Side-chain replacements in a minibinder against salmonid interleukin-21

The starting design is a 68-residue, three-helix minibinder that lies against interleukin-21 from Salmoninae mainly through its third helix. All structures and outcomes described here come from computation, and none was measured experimentally.

Target sequence: MKLLVCYLLAITCVLVDADKGERILKLTEVIKELKALNRTVTHNSVMSNAPSMDTEECCSQSALKCFRAMVPHLKAKNKTLQRKVIKNLNNRMILGSLDSCSQEEREKTVCQGCDSYPKDSQKCVQQLESLLQKAISRLA

Starting binder sequence: DPLVDFIESFLSEEQRAEFRELAPKVDEEMKKEKKEAEENDPDPANKRSIERKRIAALLLIAHLILLN

Modelled complex:
């Protein structure tokens, strides 16, 4: 009985670790794609709000949705890469990796609307990269 | 289903009845998640993640039944 229960728990832990590994690999891939995309984006001189705002941990999914909605509007020379980034940012593994709070914590947390985030193309990509890097740190 | 057969092989008849009440609920949830994944991006990694969740959920149910 005790040995069987321990064995079943060990198998479950191995499955969870494998899932974390796949999520980290996917996040790393998207971060590389964002860095490459940023090198081809025409950087507008239109100034957004001066301070960059840190995203609360419980607002990570809300922030992702806001930044994801901006990616199609970036003026990037590499349209194939831009489409790939849009596709990957809609991937359930990416969204699920940002689900770090219980339902109760999310209900207590007031998240900013999309109009509160910078509209500058360079800052948008930088904030999106930062969001994904924080997700990797939470999984590691 | 080899996973269900494996799990039931170490359960008593009474424990099997309890497992058979709960296991279909897991399968309904995984079917729902699979449908949602297909609507966005059918990345093979999403299918692997859903399958791992199913295995872990069924093993957790078996674990809880064995502890009682």
């Amino acid at each position: 009985m005790k040995l069987l229960v321990c064995y079943l728990l060990a198998i479950t832990c191995v499955l969870v670790d494998a899932d974390k590994g796949e999520r980290i690999l996917k996040l790393t891939e998207v971060i590389k794609e964002l860095k490459a995309l940023n090198r081809t984006v025409t950087h507008n001189s239109v100034m957004s709000n001066a301070p960059s705002m840190d995203t609360e941990e419980c607002c990570s999914q809300s922030a992702l949705k806001c930044f994801r909605a901006m990616v199609p509007h970036l003026k990037a020379k590499n349209k194939t890469l831009q489409r790939k980034v849009i596709k990957n940012l809609n991937n359930r593994m990416i969204l699920g990796s940002l689900d770090s709070c219980s339902q109760e914590e999310r209900e207590k947390t007031v998240c900013q609307g999309c109009d509160s985030y910078p509209k500058d193309s360079q800052k948008c990509v930088q904030q999106l990269e930062s969001l994904l890097q924080k997700a990797i740190s939470r999984l590691a | 289903d080899p996973l269900v057969d494996f799990i039931e092989s170490f359960l008593s008849e009474e424990q099997r009845a309890e497992f058979r009440e709960l296991a279909p609920k897991v399968d309904e949830e995984m079917k729902k998640e699979k449908k949602e994944a297909e609507e966005n991006d059918p990345d093979p990694a999403n299918k692997r993640s859903i399958e791992r969740k199913r295995i872990a959920a069924l093993l957790l149910i078996a674990h809880l039944i064995l502890l009682n």

The binder's Ile55, Leu59, His63, Leu66 and Leu67 in helix 3, with Phe10 in helix 1, cover a hydrophobic stretch of the target from Met1 to Leu15. The beginning of helix 3 and the loop before it meet a more polar patch that includes target Asp19, Glu22, Lys26 and Asn91. Each variant makes one replacement in the current lead, the best binder design so far.

Binder Lys34, in helix 2, has no stable contact with the target. How is the predicted thermodynamic favourability of binding affected by K34E? It is essentially unaffected, and the starting design remains the lead. Glu34 finds no partner either, which probably explains why the charge reversal is tolerated, although binder Arg52 loses its packing against target Leu15.

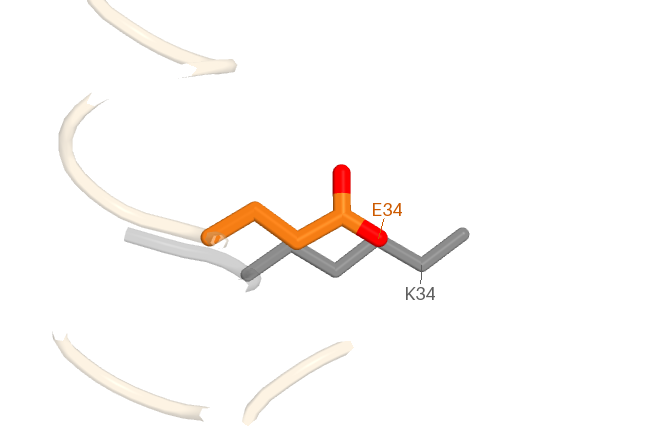
K34E, with the old side chain in gray and the new in orange; target residues, blue in close-ups, are too distant to appear here. In every panel, a dashed line is a polar contact in that particular model; the description keeps to bonds found in a majority of the models.

Binder Asp43, in the loop, forms a salt bridge with target Lys26 and a hydrogen bond to target Asn91. How does D43T alter the modelled interaction? It is greatly diminished, and the variant is dropped. No reliable binding pose emerges, plausibly because threonine lacks the charge to pair with the lysine.

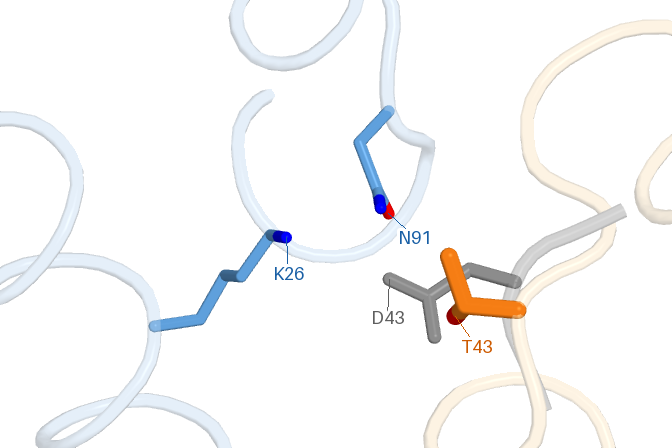
D43T overlaid on the lead's pose, with target Lys26 and Asn91.

Binder Lys53, in helix 3, makes no lasting target contact. Will K53Q let the binder engage the target more strongly? Yes, stronger binding is predicted, and this variant becomes the current lead. Gln53 hydrogen-bonds to target Arg92, which also gains contacts with binder Asn46, Ser49 and Ile50, while Asn46 loses its bond to target Asn91. Exchanging a positive charge for a neutral amide probably lets the arginine approach.

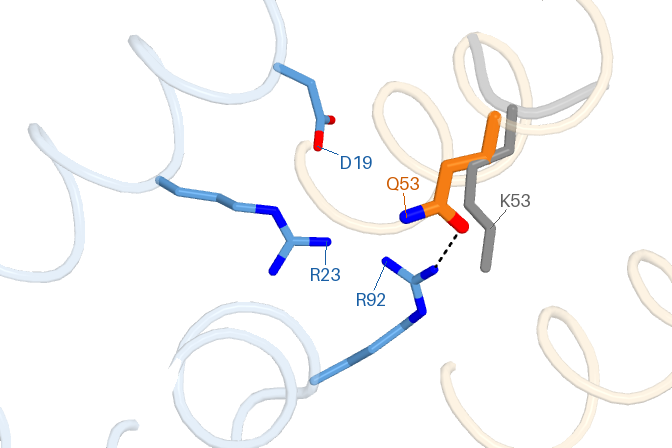
K53Q beside target Asp19, Arg23 and Arg92.

Binder Ser49, in helix 3, hydrogen-bonds to target Asp19 and Arg92. How is the predicted favourability of binding affected by S49Y? It falls sharply, so serine stays. The binder cannot be placed with confidence, and the aromatic ring may be too large for this polar site.

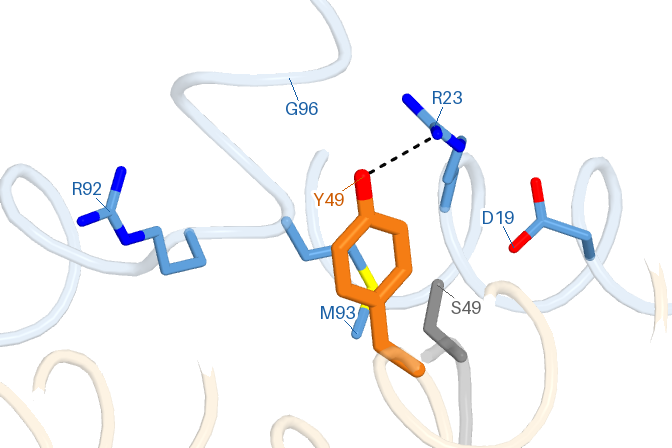
S49Y among target Asp19, Arg23, Arg92 and Met93.

Binder Asn40, in helix 2, only grazes target Asn90. How does N40K alter the computed interaction? It is greatly diminished, and the lead is unchanged. There is no dependable pose to inspect. Repulsion from nearby basic target residues is possible, but the faint original contact does not explain so large a loss.

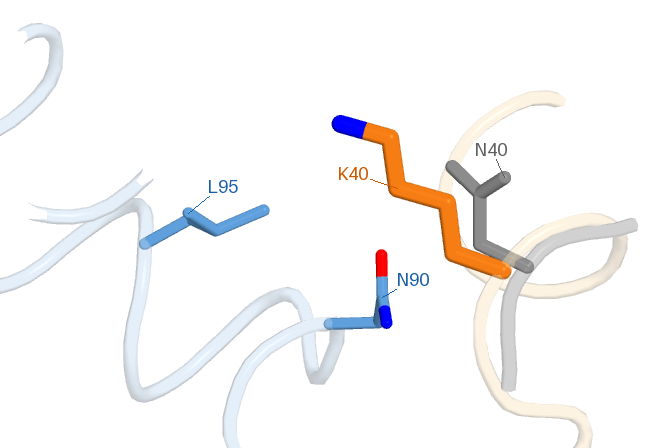
N40K overlaid on the lead's pose, with target Asn90 and Leu95.

Binder Arg52, in helix 3, lies against target Leu15, Ala18 and Asp19 and forms salt bridges with target Asp19 and Glu22. Will R52K let the binder engage more strongly? No, far weaker binding is predicted, and arginine is kept. The variant's placement is uncertain. Lysine preserves the charge, so arginine's reach and broad guanidinium group probably matter too.

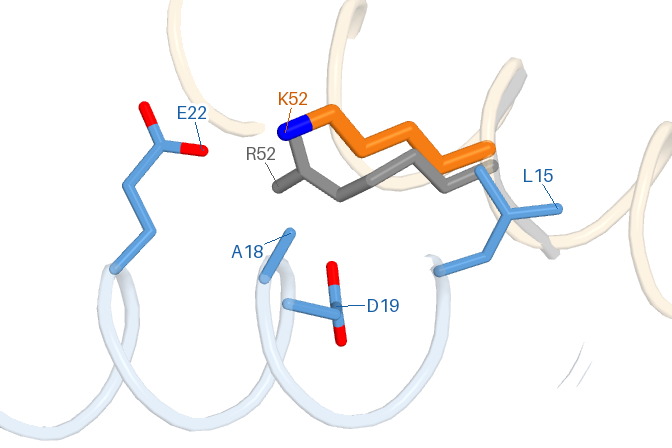
R52K overlaid on the lead's pose, with target Leu15, Ala18, Asp19 and Glu22.

Binder Asp43 still links the loop to target Lys26 and Asn91. How is the computed favourability of binding affected by D43H? It drops steeply, and aspartate is retained. Like threonine, histidine yields no trustworthy pose, which suggests a need for the carboxylate.

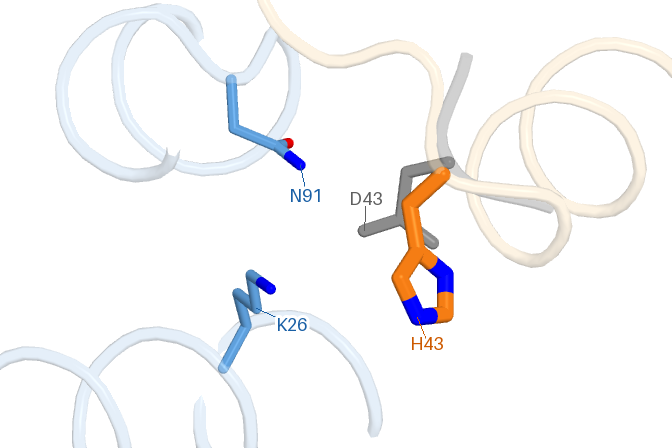
D43H overlaid on the lead's pose, with target Lys26 and Asn91.

Binder His63, late in helix 3, rests against target Val5 in the current lead. How does H63S alter the modelled interaction? It is enhanced, and H63S is carried forward with K53Q. Ser63 sits against target Leu9 instead. A smaller side chain may let the two helices fit together more comfortably.

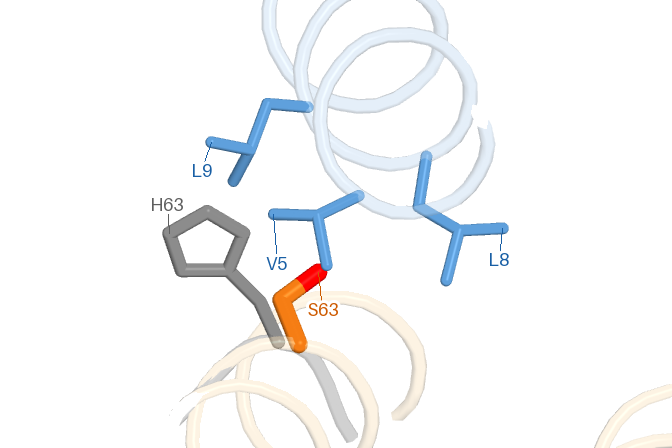
H63S facing target Val5, Leu8 and Leu9.

Binder Ala37, in helix 2, just brushes target Arg92. Will A37M let the binder engage more strongly? No, predicted binding is about the same, and alanine stays. Binder Ala45 gains packing against target Met93, and binder Asn46 regains its bond to target Asn91. Met37 itself only skims the arginine, so its extra length seems to add little.

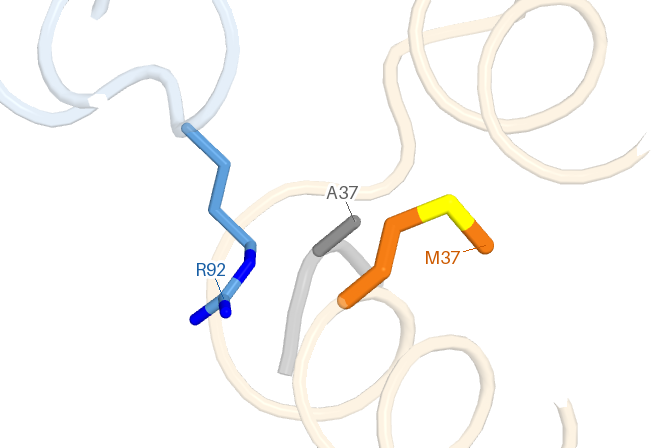
A37M near target Arg92.

Binder Leu59, in the middle of helix 3, packs against target Ile11. How is the predicted favourability of binding affected by L59P? It goes far down, and the variant is discarded. Pro59 meets target Leu8 instead, and contacts rearrange widely, including loss of a salt bridge between binder Glu33 and target Arg92. Proline cannot donate a backbone hydrogen bond and probably distorts the main binding helix.

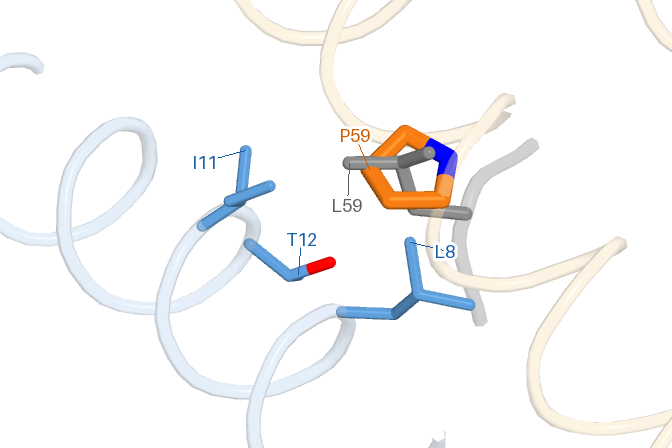
L59P with target Leu8, Ile11 and Thr12.

Binder Ala45, early in helix 3, lightly touches target Glu22 and Met93. How does A45H alter the computed interaction? It is diminished, so alanine remains. His45 makes the same marginal contacts. Binder Ala56 gains contact with target Leu15, but binder Arg52 loses its packing against target Ala18 and Asp19, suggesting that the added bulk shifts the helix.

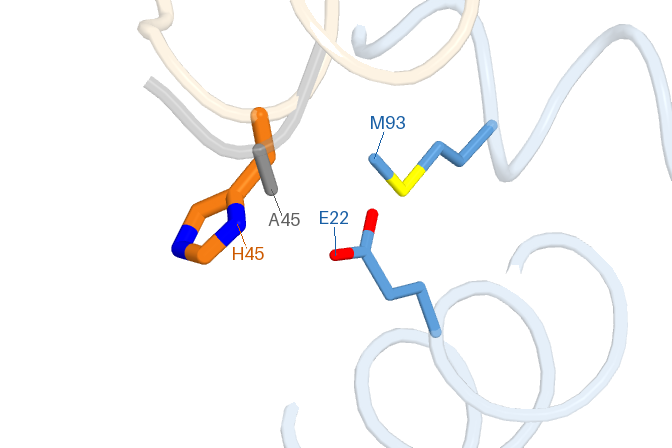
A45H beside target Glu22 and Met93.

Binder Ser49 still bonds to target Asp19 and Arg92. Will S49A let the binder engage more strongly? No, weaker binding is predicted, and the lead stands. Ala49 scarcely reaches target Asp19 and makes neither hydrogen bond, so the missing hydroxyl is the likely cause.

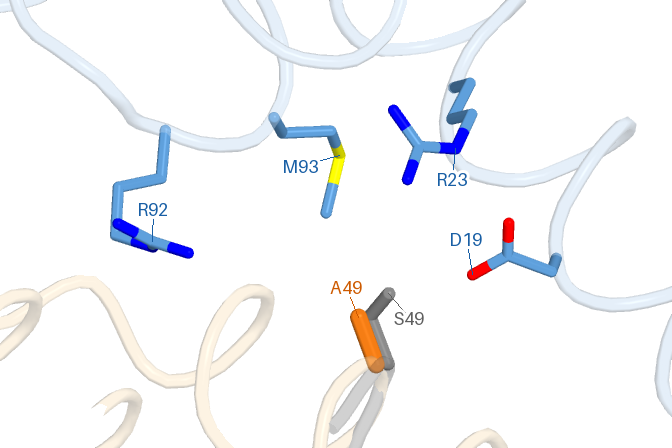
S49A with target Asp19, Arg23, Arg92 and Met93.

S49N puts an amide in place of that same serine's hydroxyl. How is the predicted favourability of binding affected? It falls greatly, and serine is again kept. Asn49 bonds to target Asp19 but not target Arg92, and binder Arg52 loses its salt bridge and packing with that aspartate. The larger side chain appears to disrupt the surrounding network despite being polar.

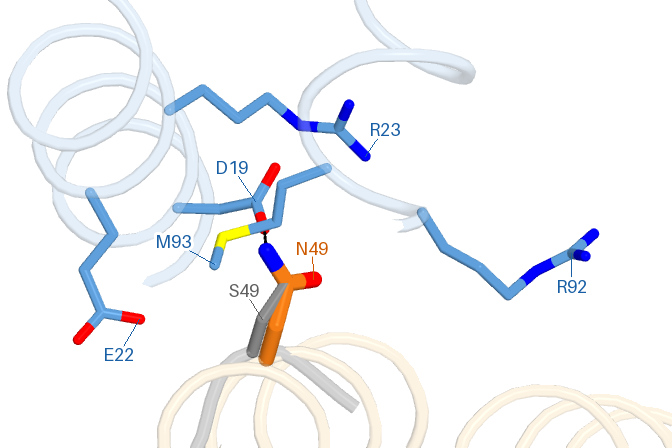
S49N among target Asp19, Glu22, Arg23, Arg92 and Met93.

Binder Asp5, in helix 1, has no regular partner on the target. How does D5E alter the modelled interaction? It leaves it about the same, and the replacement is not adopted. Glu5 also lacks a partner, so lengthening this acidic side chain presumably matters little.

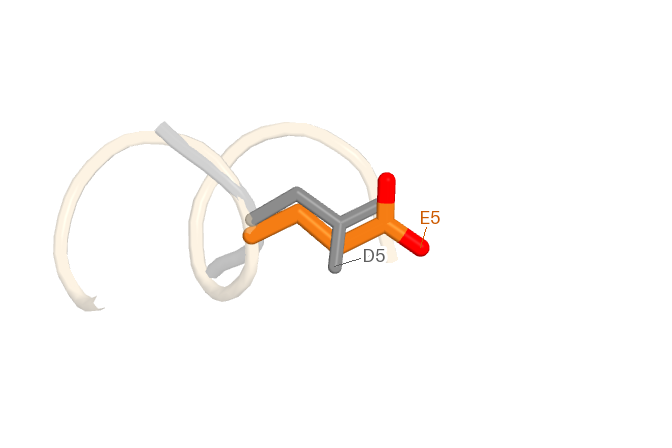
D5E, with no target residue near enough to draw.

Binder Leu60, in helix 3, makes glancing contact with target Leu9 and Thr12. Will L60T let the binder engage more strongly? No, it is expected to bind about as strongly, and leucine stays. Thr60 brushes only target Thr12, consistent with a peripheral position.

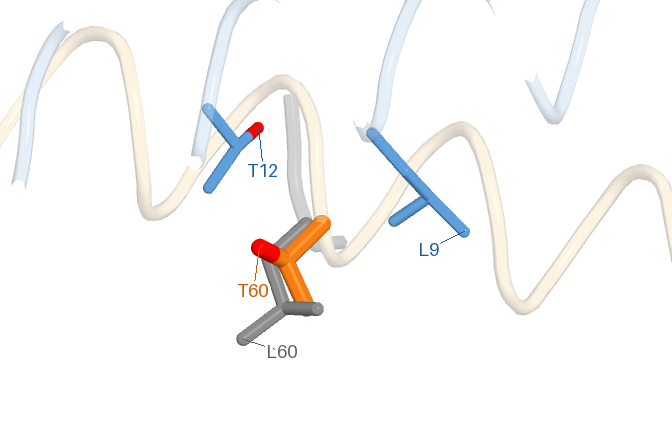
L60T near target Leu9 and Thr12.

Binder Arg52 still pairs with target Asp19 and Glu22 while lying along target Leu15 and Ala18. How is the computed favourability of binding affected by R52H? It goes down sharply, and the variant is set aside. His52 keeps only the contact with target Leu15. Shorter and mostly uncharged, histidine seems unable to span the two acids.

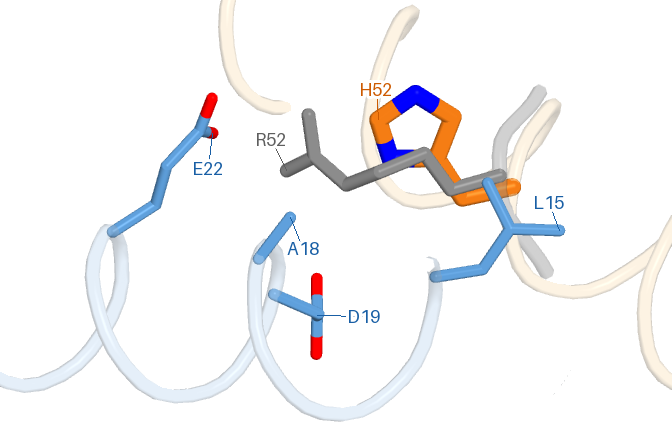
R52H with target Leu15, Ala18, Asp19 and Glu22.

Binder Ser63 rests against target Leu9. How does S63T alter the predicted interaction? It is practically unaltered, so serine remains. Thr63 keeps the same contact, suggesting there is room for an extra methyl group.

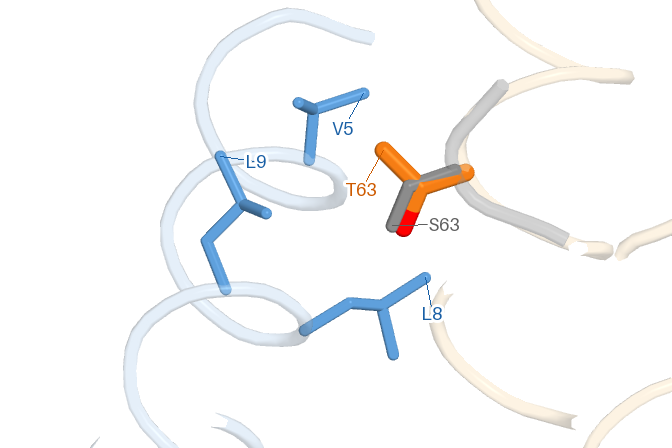
S63T facing target Val5, Leu8 and Leu9.

Binder Pro42, in the loop, has no persistent target contact. Will P42D let the binder engage more strongly? Yes, stronger binding is predicted, and P42D joins the current lead. Asp42 has no steady partner either, but binder Ala45 now packs against target Met93, binder Asn46 bonds to target Asn91, and binder Ser49 bonds to target Arg23. Binder Asp41 loses contact with target Lys87. The benefit may be indirect, through a freer loop or added negative charge near basic target residues.

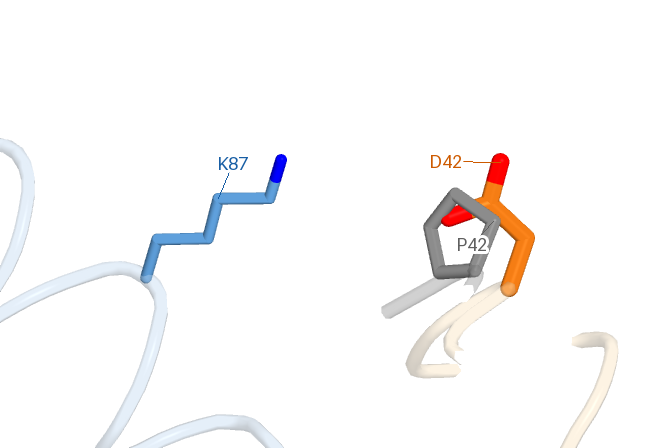
P42D near target Lys87.

Binder Ser63 remains in contact with target Leu9. How is the predicted favourability of binding affected by S63F? It goes down, and the lead is unchanged. Phe63 reaches target Val5 as well as Leu9, but binder Leu66 loses target Leu4 and binder Leu67 loses target Val5. The ring may prop the helix end away, which fits serine's advantage over histidine and the tolerance of threonine.

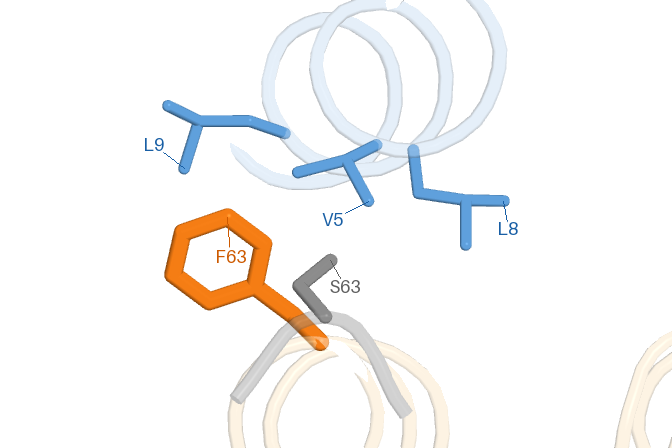
S63F facing target Val5, Leu8 and Leu9.

The best design overall is P42D/K53Q/H63S. It has a confidently modelled interface and is predicted to bind far better than the starting design.

Final binder sequence: DPLVDFIESFLSEEQRAEFRELAPKVDEEMKKEKKEAEENDDDPANKRSIERQRIAALLLIASLILLN

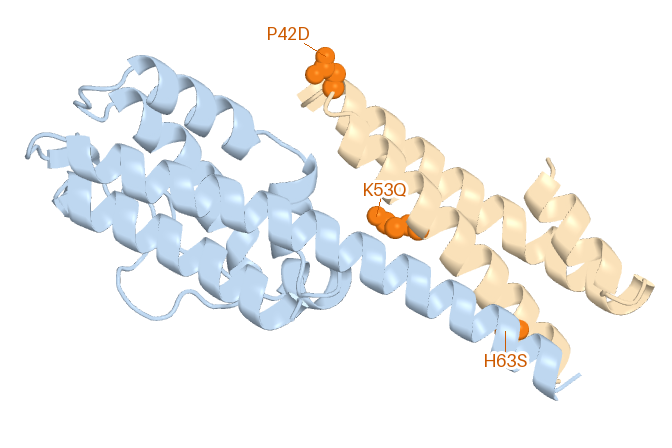
The final complex, with the target in pale blue, the binder in pale orange and the P42D/K53Q/H63S side chains as orange spheres.

Against this target, the predictions favour an unbroken helix 3 whose Ile55, Ala56, Leu59, Leu66 and Leu67, helped by binder Phe10, cover the target's hydrophobic stretch. Within that face, binder position 63 is best kept small, as serine or threonine.

At the polar patch, they favour arginine at binder position 52 for target Asp19 and Glu22, aspartate at 43 for target Lys26 and Asn91, and serine at 49 for target Asp19 and a nearby arginine. Glutamine is preferred to lysine at binder position 53, and aspartate to proline at 42, although neither holds a steady contact in the final model, where binder Glu33 and Glu36 pair with target Arg92. The binder changes to avoid are proline at 59, lysine at 40, histidine at 45, aromatic rings at 63, and even seemingly conservative replacements at 49 and 52.